Substitutions in a nanobody against a Stenotrophomonas DUF4189 protein

An arginine stands out from a helix of the DUF4189 domain-containing protein of Stenotrophomonas, its long, charged side chain flanked by a glycine and an alanine. Nearby strands and loops complete the site that a designed nanobody is modelled to cover. All structures and changes in binding described here are computed predictions, with no measurement behind them.

Target: MRKLVVLALLSALVSCGGSGPKVWRVVAKQGDFHFVEIDERFAGNADVIGRAVADVCKEKRFCFVGVWSSKDRTPSALPMSDDAVATQLASYRQNTSTGLQKLMLKCGRFAGQDESTCFSD

Starting nanobody: QVQLVESGGGLVQAGGSLRLSCAASGFISGLSTMRWYRQAPGKEREWVAAINLLNGSTYYADSVKGRFTISRDNAKNTVYLQMNSLKPEDTAVYYCNVQTLVVLTPNSDYWGQGTQVTVSA

The two are predicted to dock like this:
């Protein structure tokens, strides 16, 4: 039985299976690729996106994640439509055989962003 | 700015054990991964192990899995590499590295000076 995350404060943002508000969810999976939707209120929050991909890919050898806002249409399969490509907020790749763990954020969507660290398209 | 200092390297006979430490000074975001790399003479630097500071997940290169264990001390901002069943091929300079998962600027990747590990036959 999950306790109500009432007035405790922000630390009550932890979601414990089946209760409490969810900020992100996995909409669909195709192979090792996960289609993740995040609540539009957090679509510009790079830290929330980082938390989402870390959780989704926890303890997995191969893991790929695309992130979309709830205000857009999150795809459920590859290949993605042009609209899904244009609205994608983030792309994450993990391969523990090589040590790869790389999160890329869409240019122009996040505060404090240097153009050398983001993707367009 | 983050500074990383490795320690615990030395000379050990094959089959022996060593424990490396990486002490961090400065602020490290909870969305960071702390990593160990190694470089043998004449070879490229290779990834060894990683720990995600947010959720505690650990990852290992295939060549060390089952022999090496990465862990952290939350109170001391320190990461350890326990190295068991050491082989001469483990001889290398071992480097500590930290990088934030969410990269908004180019200056998110920090390296230590390295510590020498030598495994004699």
């Amino acid at each position: 039985m999950r306790k109500l995350v009432v007035l405790a404060l922000l630390s009550a943002l932890v979601s414990c299976g089946g209760s409490g508000p969810k900020v992100w969810r996995v909409v669909a999976k195709q192979g090792d690729f996960h289609f993740v939707e995040i609540d539009e209120r957090f679509a510009g929050n790079a830290d929330v996106i980082g938390r989402a991909v870390a959780d989704v890919c926890k303890e997995k050898r191969f893991c790929f994640v695309g992130v979309w806002s709830s205000k857009d249409r999150t795809p459920s399969a590859l290949p993605m439509s042009d609209d899904a490509v244009a609205t994608q907020l983030a792309s994450y790749r993990q391969n523990t055989s090589t040590g790869l763990q790389k999160l890329m954020l869409k240019c122009g969507r996040f505060a404090g962003q240097d153009e050398s660290t983001c993707f367009s398209d | 700015q983050v500074q990383l200092v490795e320690s615990g390297g030395g000379l050990v006979q094959a089959g022996g054990s060593l424990r490396l430490s990486c002490a961090a000074s400065g602020f490290i975001s909870g969305l960071s991964t702390m990593r160990w790399y190694r470089q043998a003479p004449g070879k490229e630097r290779e990834w060894v192990a990683a720990i995600n500071l947010l959720n505690g997940s650990t990852y290992y290169a295939d060549s060390v899995k089952g022999r090496f264990t990465i862990s952290r001390d939350n109170a001391k901002n320190t990461v350890y590499l326990q190295m068991n069943s050491l082989k001469p091929e483990d001889t290398a300079v071992y480097y500590c590295n930290v990088q934030t998962l969410v990269v908004l600027t180019p200056n998110s990747d920090y390296w230590g000076q390295g510590t020498q590990v030598t495994v004699s036959a």

Numbering is sequential along each chain, with no antibody scheme applied. Initially, the binder's L31 and L54 lie against target R51, its framework W47 meets the loop around target T98, and CDR3 reaches from target A46 to T117. Each mutant is built from and compared with the reference, the best design so far.

1. G30S+T100R+V103P is far superior by the score and becomes the reference. In CDR3, V103 rested on target T117, whereas P103 lies against target L103 and L105 and forms a backbone hydrogen bond with target D114. Binder L104 loses its backbone bonds, while binder T105 gains bonds to target G112. S30 in CDR1 grazes target R51, and position 100 makes no lasting contact before or after. Proline may suit the two leucines, but no substitution can be credited alone.

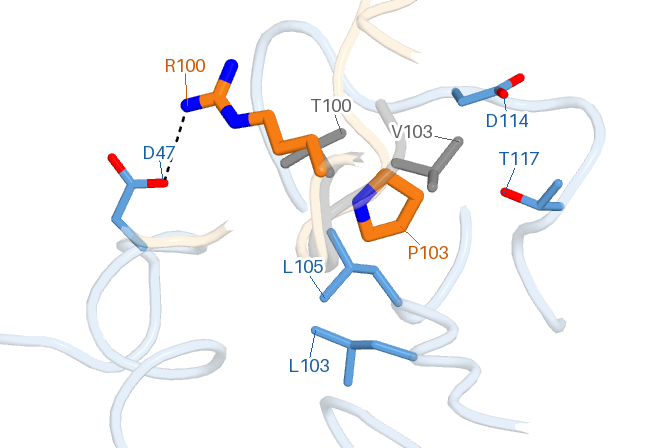
V103P and T100R near target L103, L105, D114 and T117, with old side chains gray, new ones orange and target residues blue. Only one of the repeated predictions is pictured each time, with dashes for its possible hydrogen bonds; only those that persist from model to model count as bonds in the text.

2. S30N+L101Y+T105F is far inferior by the score. In CDR3, L101 touched target G50 and Y92, but the tyrosine keeps only G50, perhaps being too large for the space. F105 retains just one hydrogen bond to target G112, and N30 skims target R51 as serine did. Binder T33 replaces R35 in bonding to target Q101.

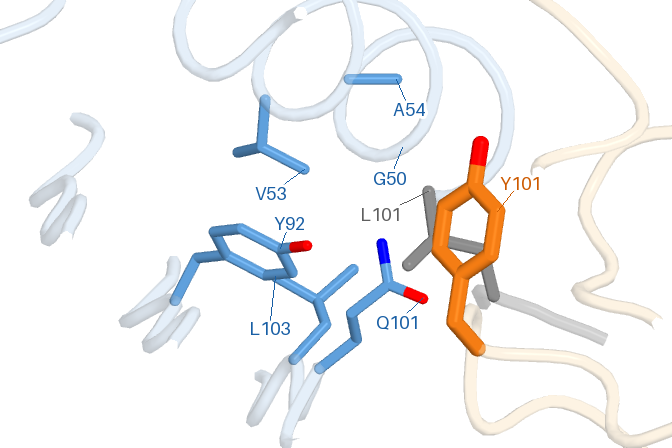
L101Y among target G50, Y92, Q101 and L103.

3. The score rates Y59W+L104W far inferior. Y59 in CDR2 lay against target E59 and T96, and L104 against target G112 and Q113. Now W59 only brushes target G99, and W104 finds no regular partner. The pose shifts and binder R35 loses target Q101, suggesting that at least one bulky ring fits poorly.

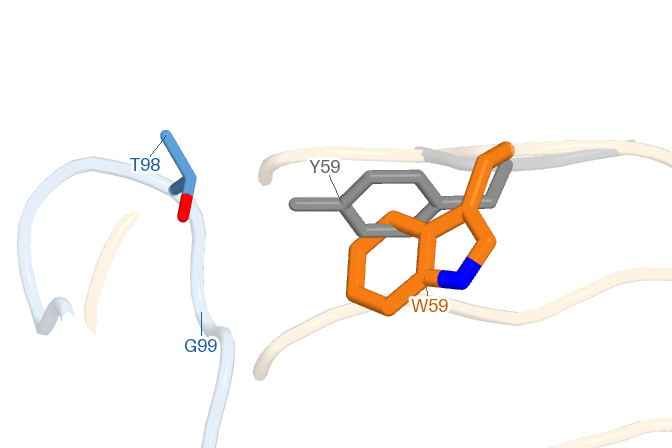
Y59W near target T98 and G99, with the old binder laid onto the new pose.

4. R35H+Y59D+P103S also proves far inferior by the score. It removes the CDR1 arginine that bonded to target Q101 and the G99 backbone, along with the rings of binder Y59 and P103. Histidine may be too short for those bonds, but the mutant cannot be placed reliably, so its contacts are unknown.

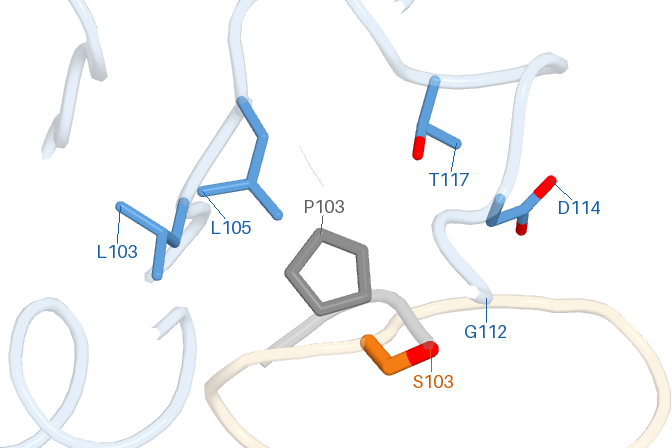
P103S on the reference pose, near target L103, L105 and D114.

5. With R35I+Y59L, the result is far inferior by the score, and the binding mode is uncertain. Isoleucine cannot supply the side-chain hydrogen bonds of binder R35, and leucine lacks the flat ring that met target E59 and T96. Either loss could matter.

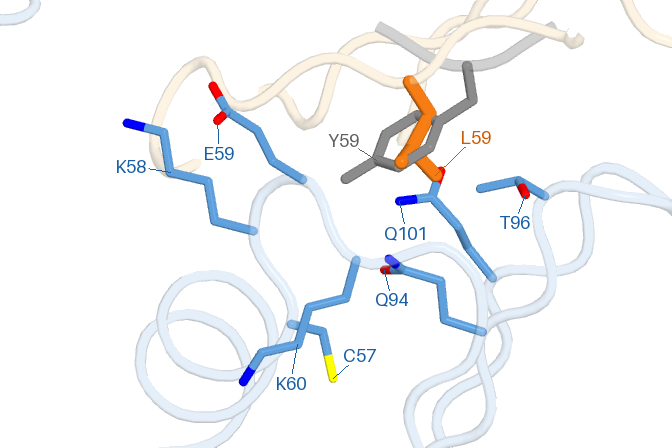
Y59L near target E59, T96 and Q101.

6. N55G+V102I comes out far inferior by the score. N55 in CDR2 bonded to the backbone of target A54 and touched target K58, roles that glycine has no side chain to fill. Isoleucine enlarges the CDR3 valine beside target A46. No dependable pose emerges to separate these effects.

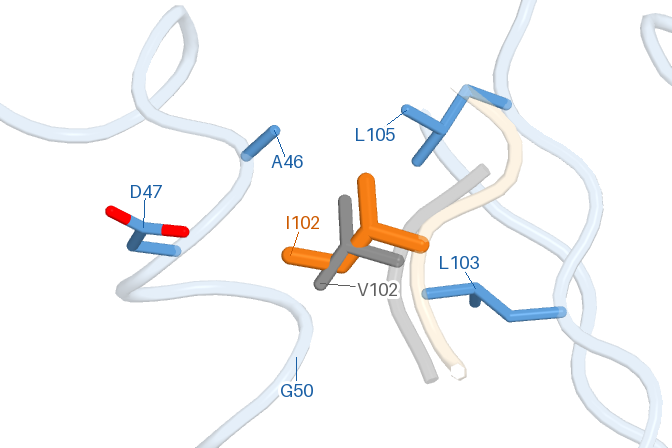
V102I near target A46, D47 and G50.

7. By the score, S57K+L104K is far inferior. S57 in CDR2 lightly touched target K58 and E59, while binder L104 lay along target G112 and Q113. Added positive charge may be unwelcome beside target K58, though the model is too uncertain to show this.

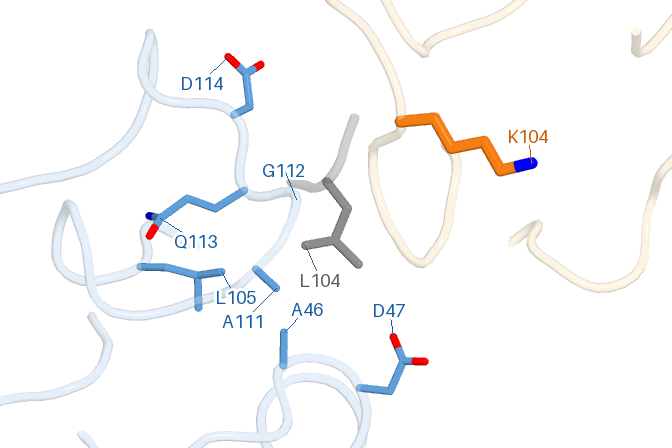
L104K on the reference pose, near target G112, Q113 and D114.

8. Y59L+L104I is likewise far inferior by the score, with no trustworthy placement. Both positions remain hydrophobic, but the ring against target T96 disappears and the side chain beside target Q113 branches closer to the backbone. Shape therefore seems to matter at one or both.

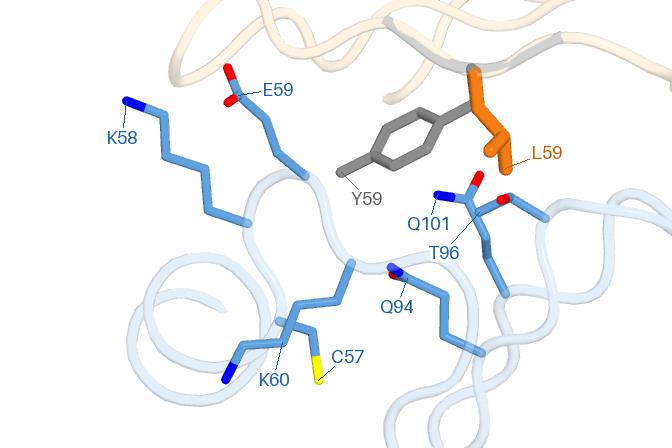
Y59L on the reference pose, near target E59 and T96.

9. V102I+P103V is inferior by the score, though less severely. I102 still touches target A46. V103 leaves the two target leucines for target T117, and the starting backbone pairing returns: binder L104 bonds to target D114 and T117, while binder T105 releases target G112. These contacts do not reveal which substitution is costly.

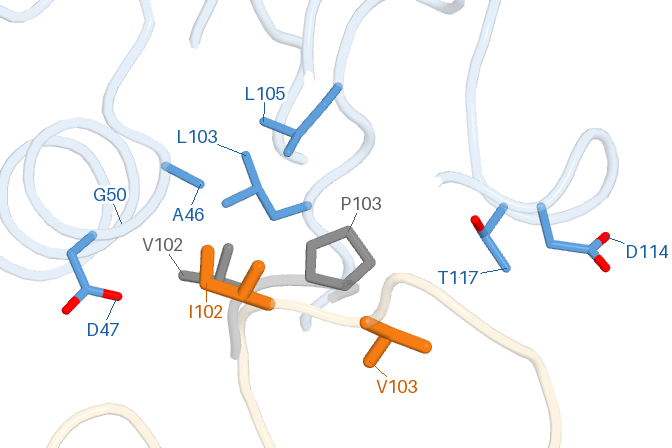
V102I and P103V near target A46, L103, L105 and T117.

10. The score places L31I+Y59K+V102T far below the reference, and its pose is unresolved. The mutant reshapes the CDR1 leucine against target D47 and R51, exchanges the CDR2 tyrosine for a flexible cation, and brings a hydroxyl to the nonpolar contact with target A46. Each could disturb packing.

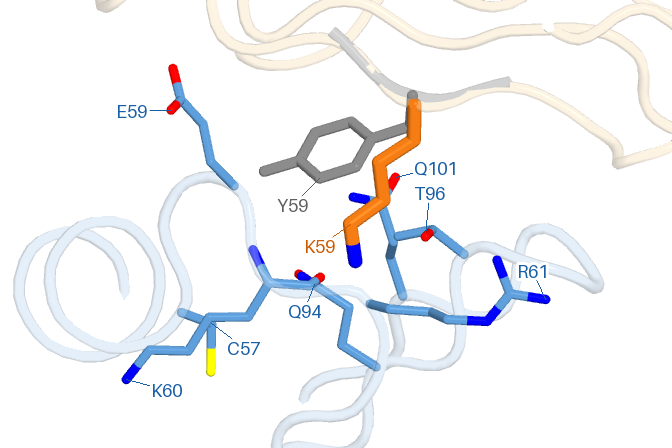
Y59K on the reference pose, near target E59, R61 and T96.

11. S57K+L104G is far inferior by the score and cannot be positioned with confidence. Lysine again replaces the serine near target K58, while glycine removes the side chain that met target G112 and Q113 and may loosen CDR3. S57K has not been tried alone, so its share is unclear.

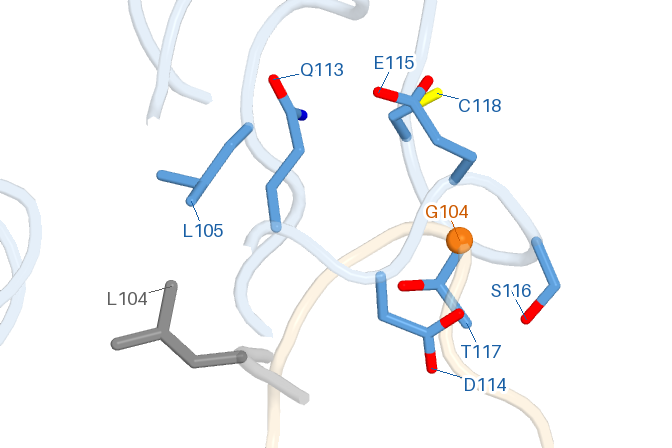
L104G on the reference pose, near target Q113, D114 and T117.

12. For L54G+R100K, the verdict by the score is far inferior, with no settled pose. L54 in CDR2 lay against target R51, whereas binder R100 had no persistent target contact. Losing the leucine is the more obvious explanation, although position 100 could affect loop shape.

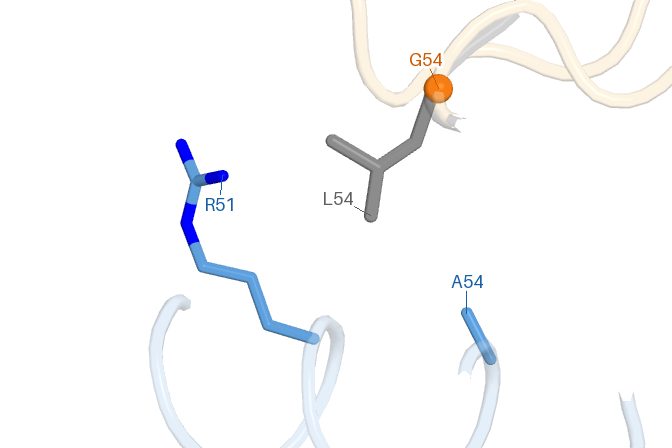
L54G on the reference pose, near target R51 and A54.

13. V102R+P103E turns out far inferior by the score. Two charged residues replace binder side chains that met target A46, L103 and L105. That nonpolar patch probably offers little compensation for burying charge, but the modelled complex is too doubtful to confirm it.

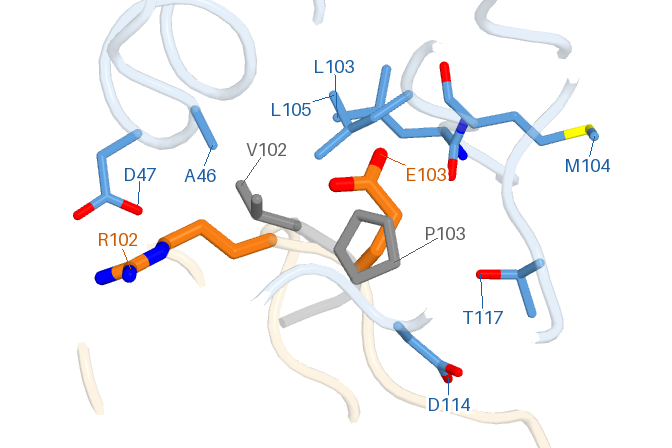
P103E and V102R on the reference pose, near target A46, L103 and L105.

14. S30N+L31W+S57H is far inferior by the score, and its placement is unreliable. Both serines made only glancing contacts, whereas binder L31 sat against target D47 and R51. Tryptophan may crowd that helix, though the other substitutions could contribute.

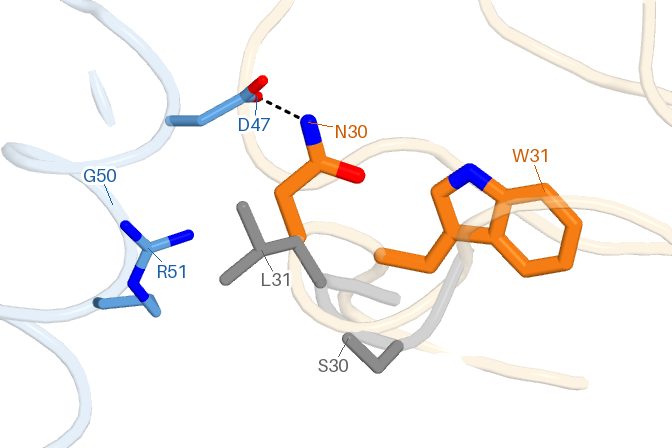
L31W and S30N near target D47, G50 and R51.

15. S30D+P103V is superior by the score and becomes the reference. As in mutant 9, V103 moves to target T117, and backbone bonding passes from binder T105 to L104. Binder L101 also regains target L103. Proline is thus dispensable here, and comparison with mutant 9 suggests that D30 helps, I102 hurts, or both. D30 loses serine's light touch on target R51 and makes no stable contact in this model, so attraction between their charges remains an inference.

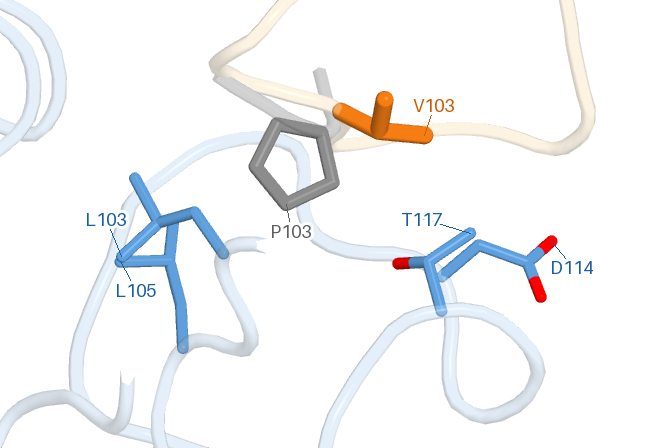
P103V near target L103, L105, D114 and T117.

16. By the score, S57E+R100P is superior, and it is carried forward. Where S57 only grazed target K58 and E59, the longer glutamate lies against both and bonds to the E59 backbone, a bond that binder Y59 loses. This may outweigh the like charge of target E59. P100 makes no lasting target contact but might stiffen CDR3. Binder L31 gains target G50, while binder L54 loses target R51 and W47 loses target T96.

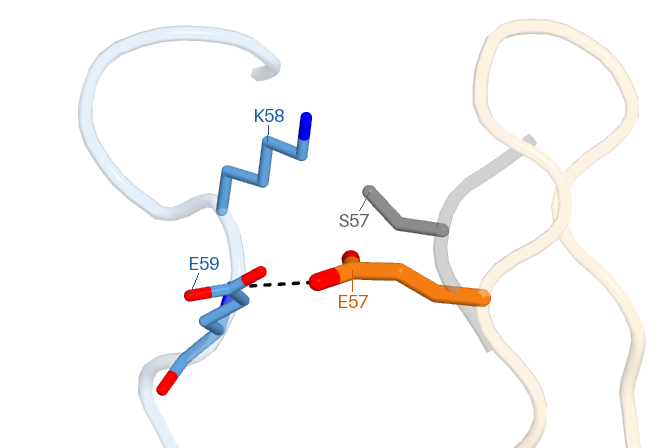
S57E beside target K58 and E59.

The best design overall is mutant 16, which differs from the start by G30D+S57E+T100P and is far superior to it by the score. Its interface is predicted with confidence, and in this model binder D30 does form a salt bridge with target R51.

Final nanobody: QVQLVESGGGLVQAGGSLRLSCAASGFISDLSTMRWYRQAPGKEREWVAAINLLNGETYYADSVKGRFTISRDNAKNTVYLQMNSLKPEDTAVYYCNVQPLVVLTPNSDYWGQGTQVTVSA

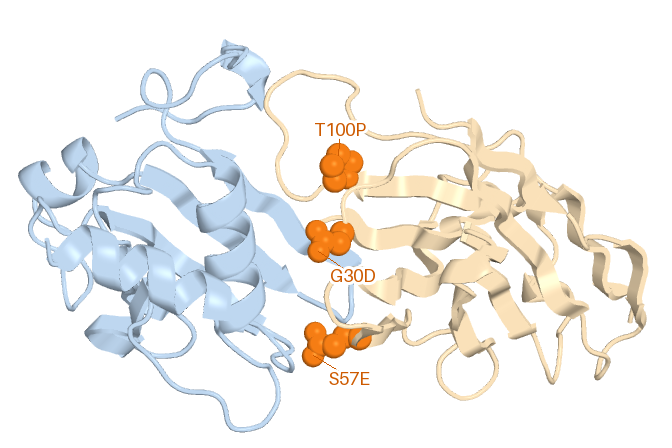
The final complex, with the target pale blue, the binder pale orange and side chains that differ from the start as orange spheres.

Because substitutions always came in groups, the preferences at single positions are tentative. Along the target helix, the predictions favor an acid at binder position 30 for target R51, leucine at 31 against target D47, G50 and R51, and compact hydrophobic residues in CDR3: L101 for target G50, Y92 and L103, and V102 for target A46. Toward the loops, they favor binder R35 bonding to target G99 and Q101, W47 and Y59 as aromatic surfaces for target T98 and T96, and E57 reaching the target E59 backbone. Binder position 103 accepts valine or proline, while L104 and P106 hold the stretch around target D114 and T117.

The predictions argue against larger rings at binder positions 31, 59, 101 and 104, charges at 102 and 103, lysine at 57, and glycine at 54, 55 or 104. Every mutant that replaces binder R35, Y59, V102 or L104 is inferior by the score, so these residues are best retained.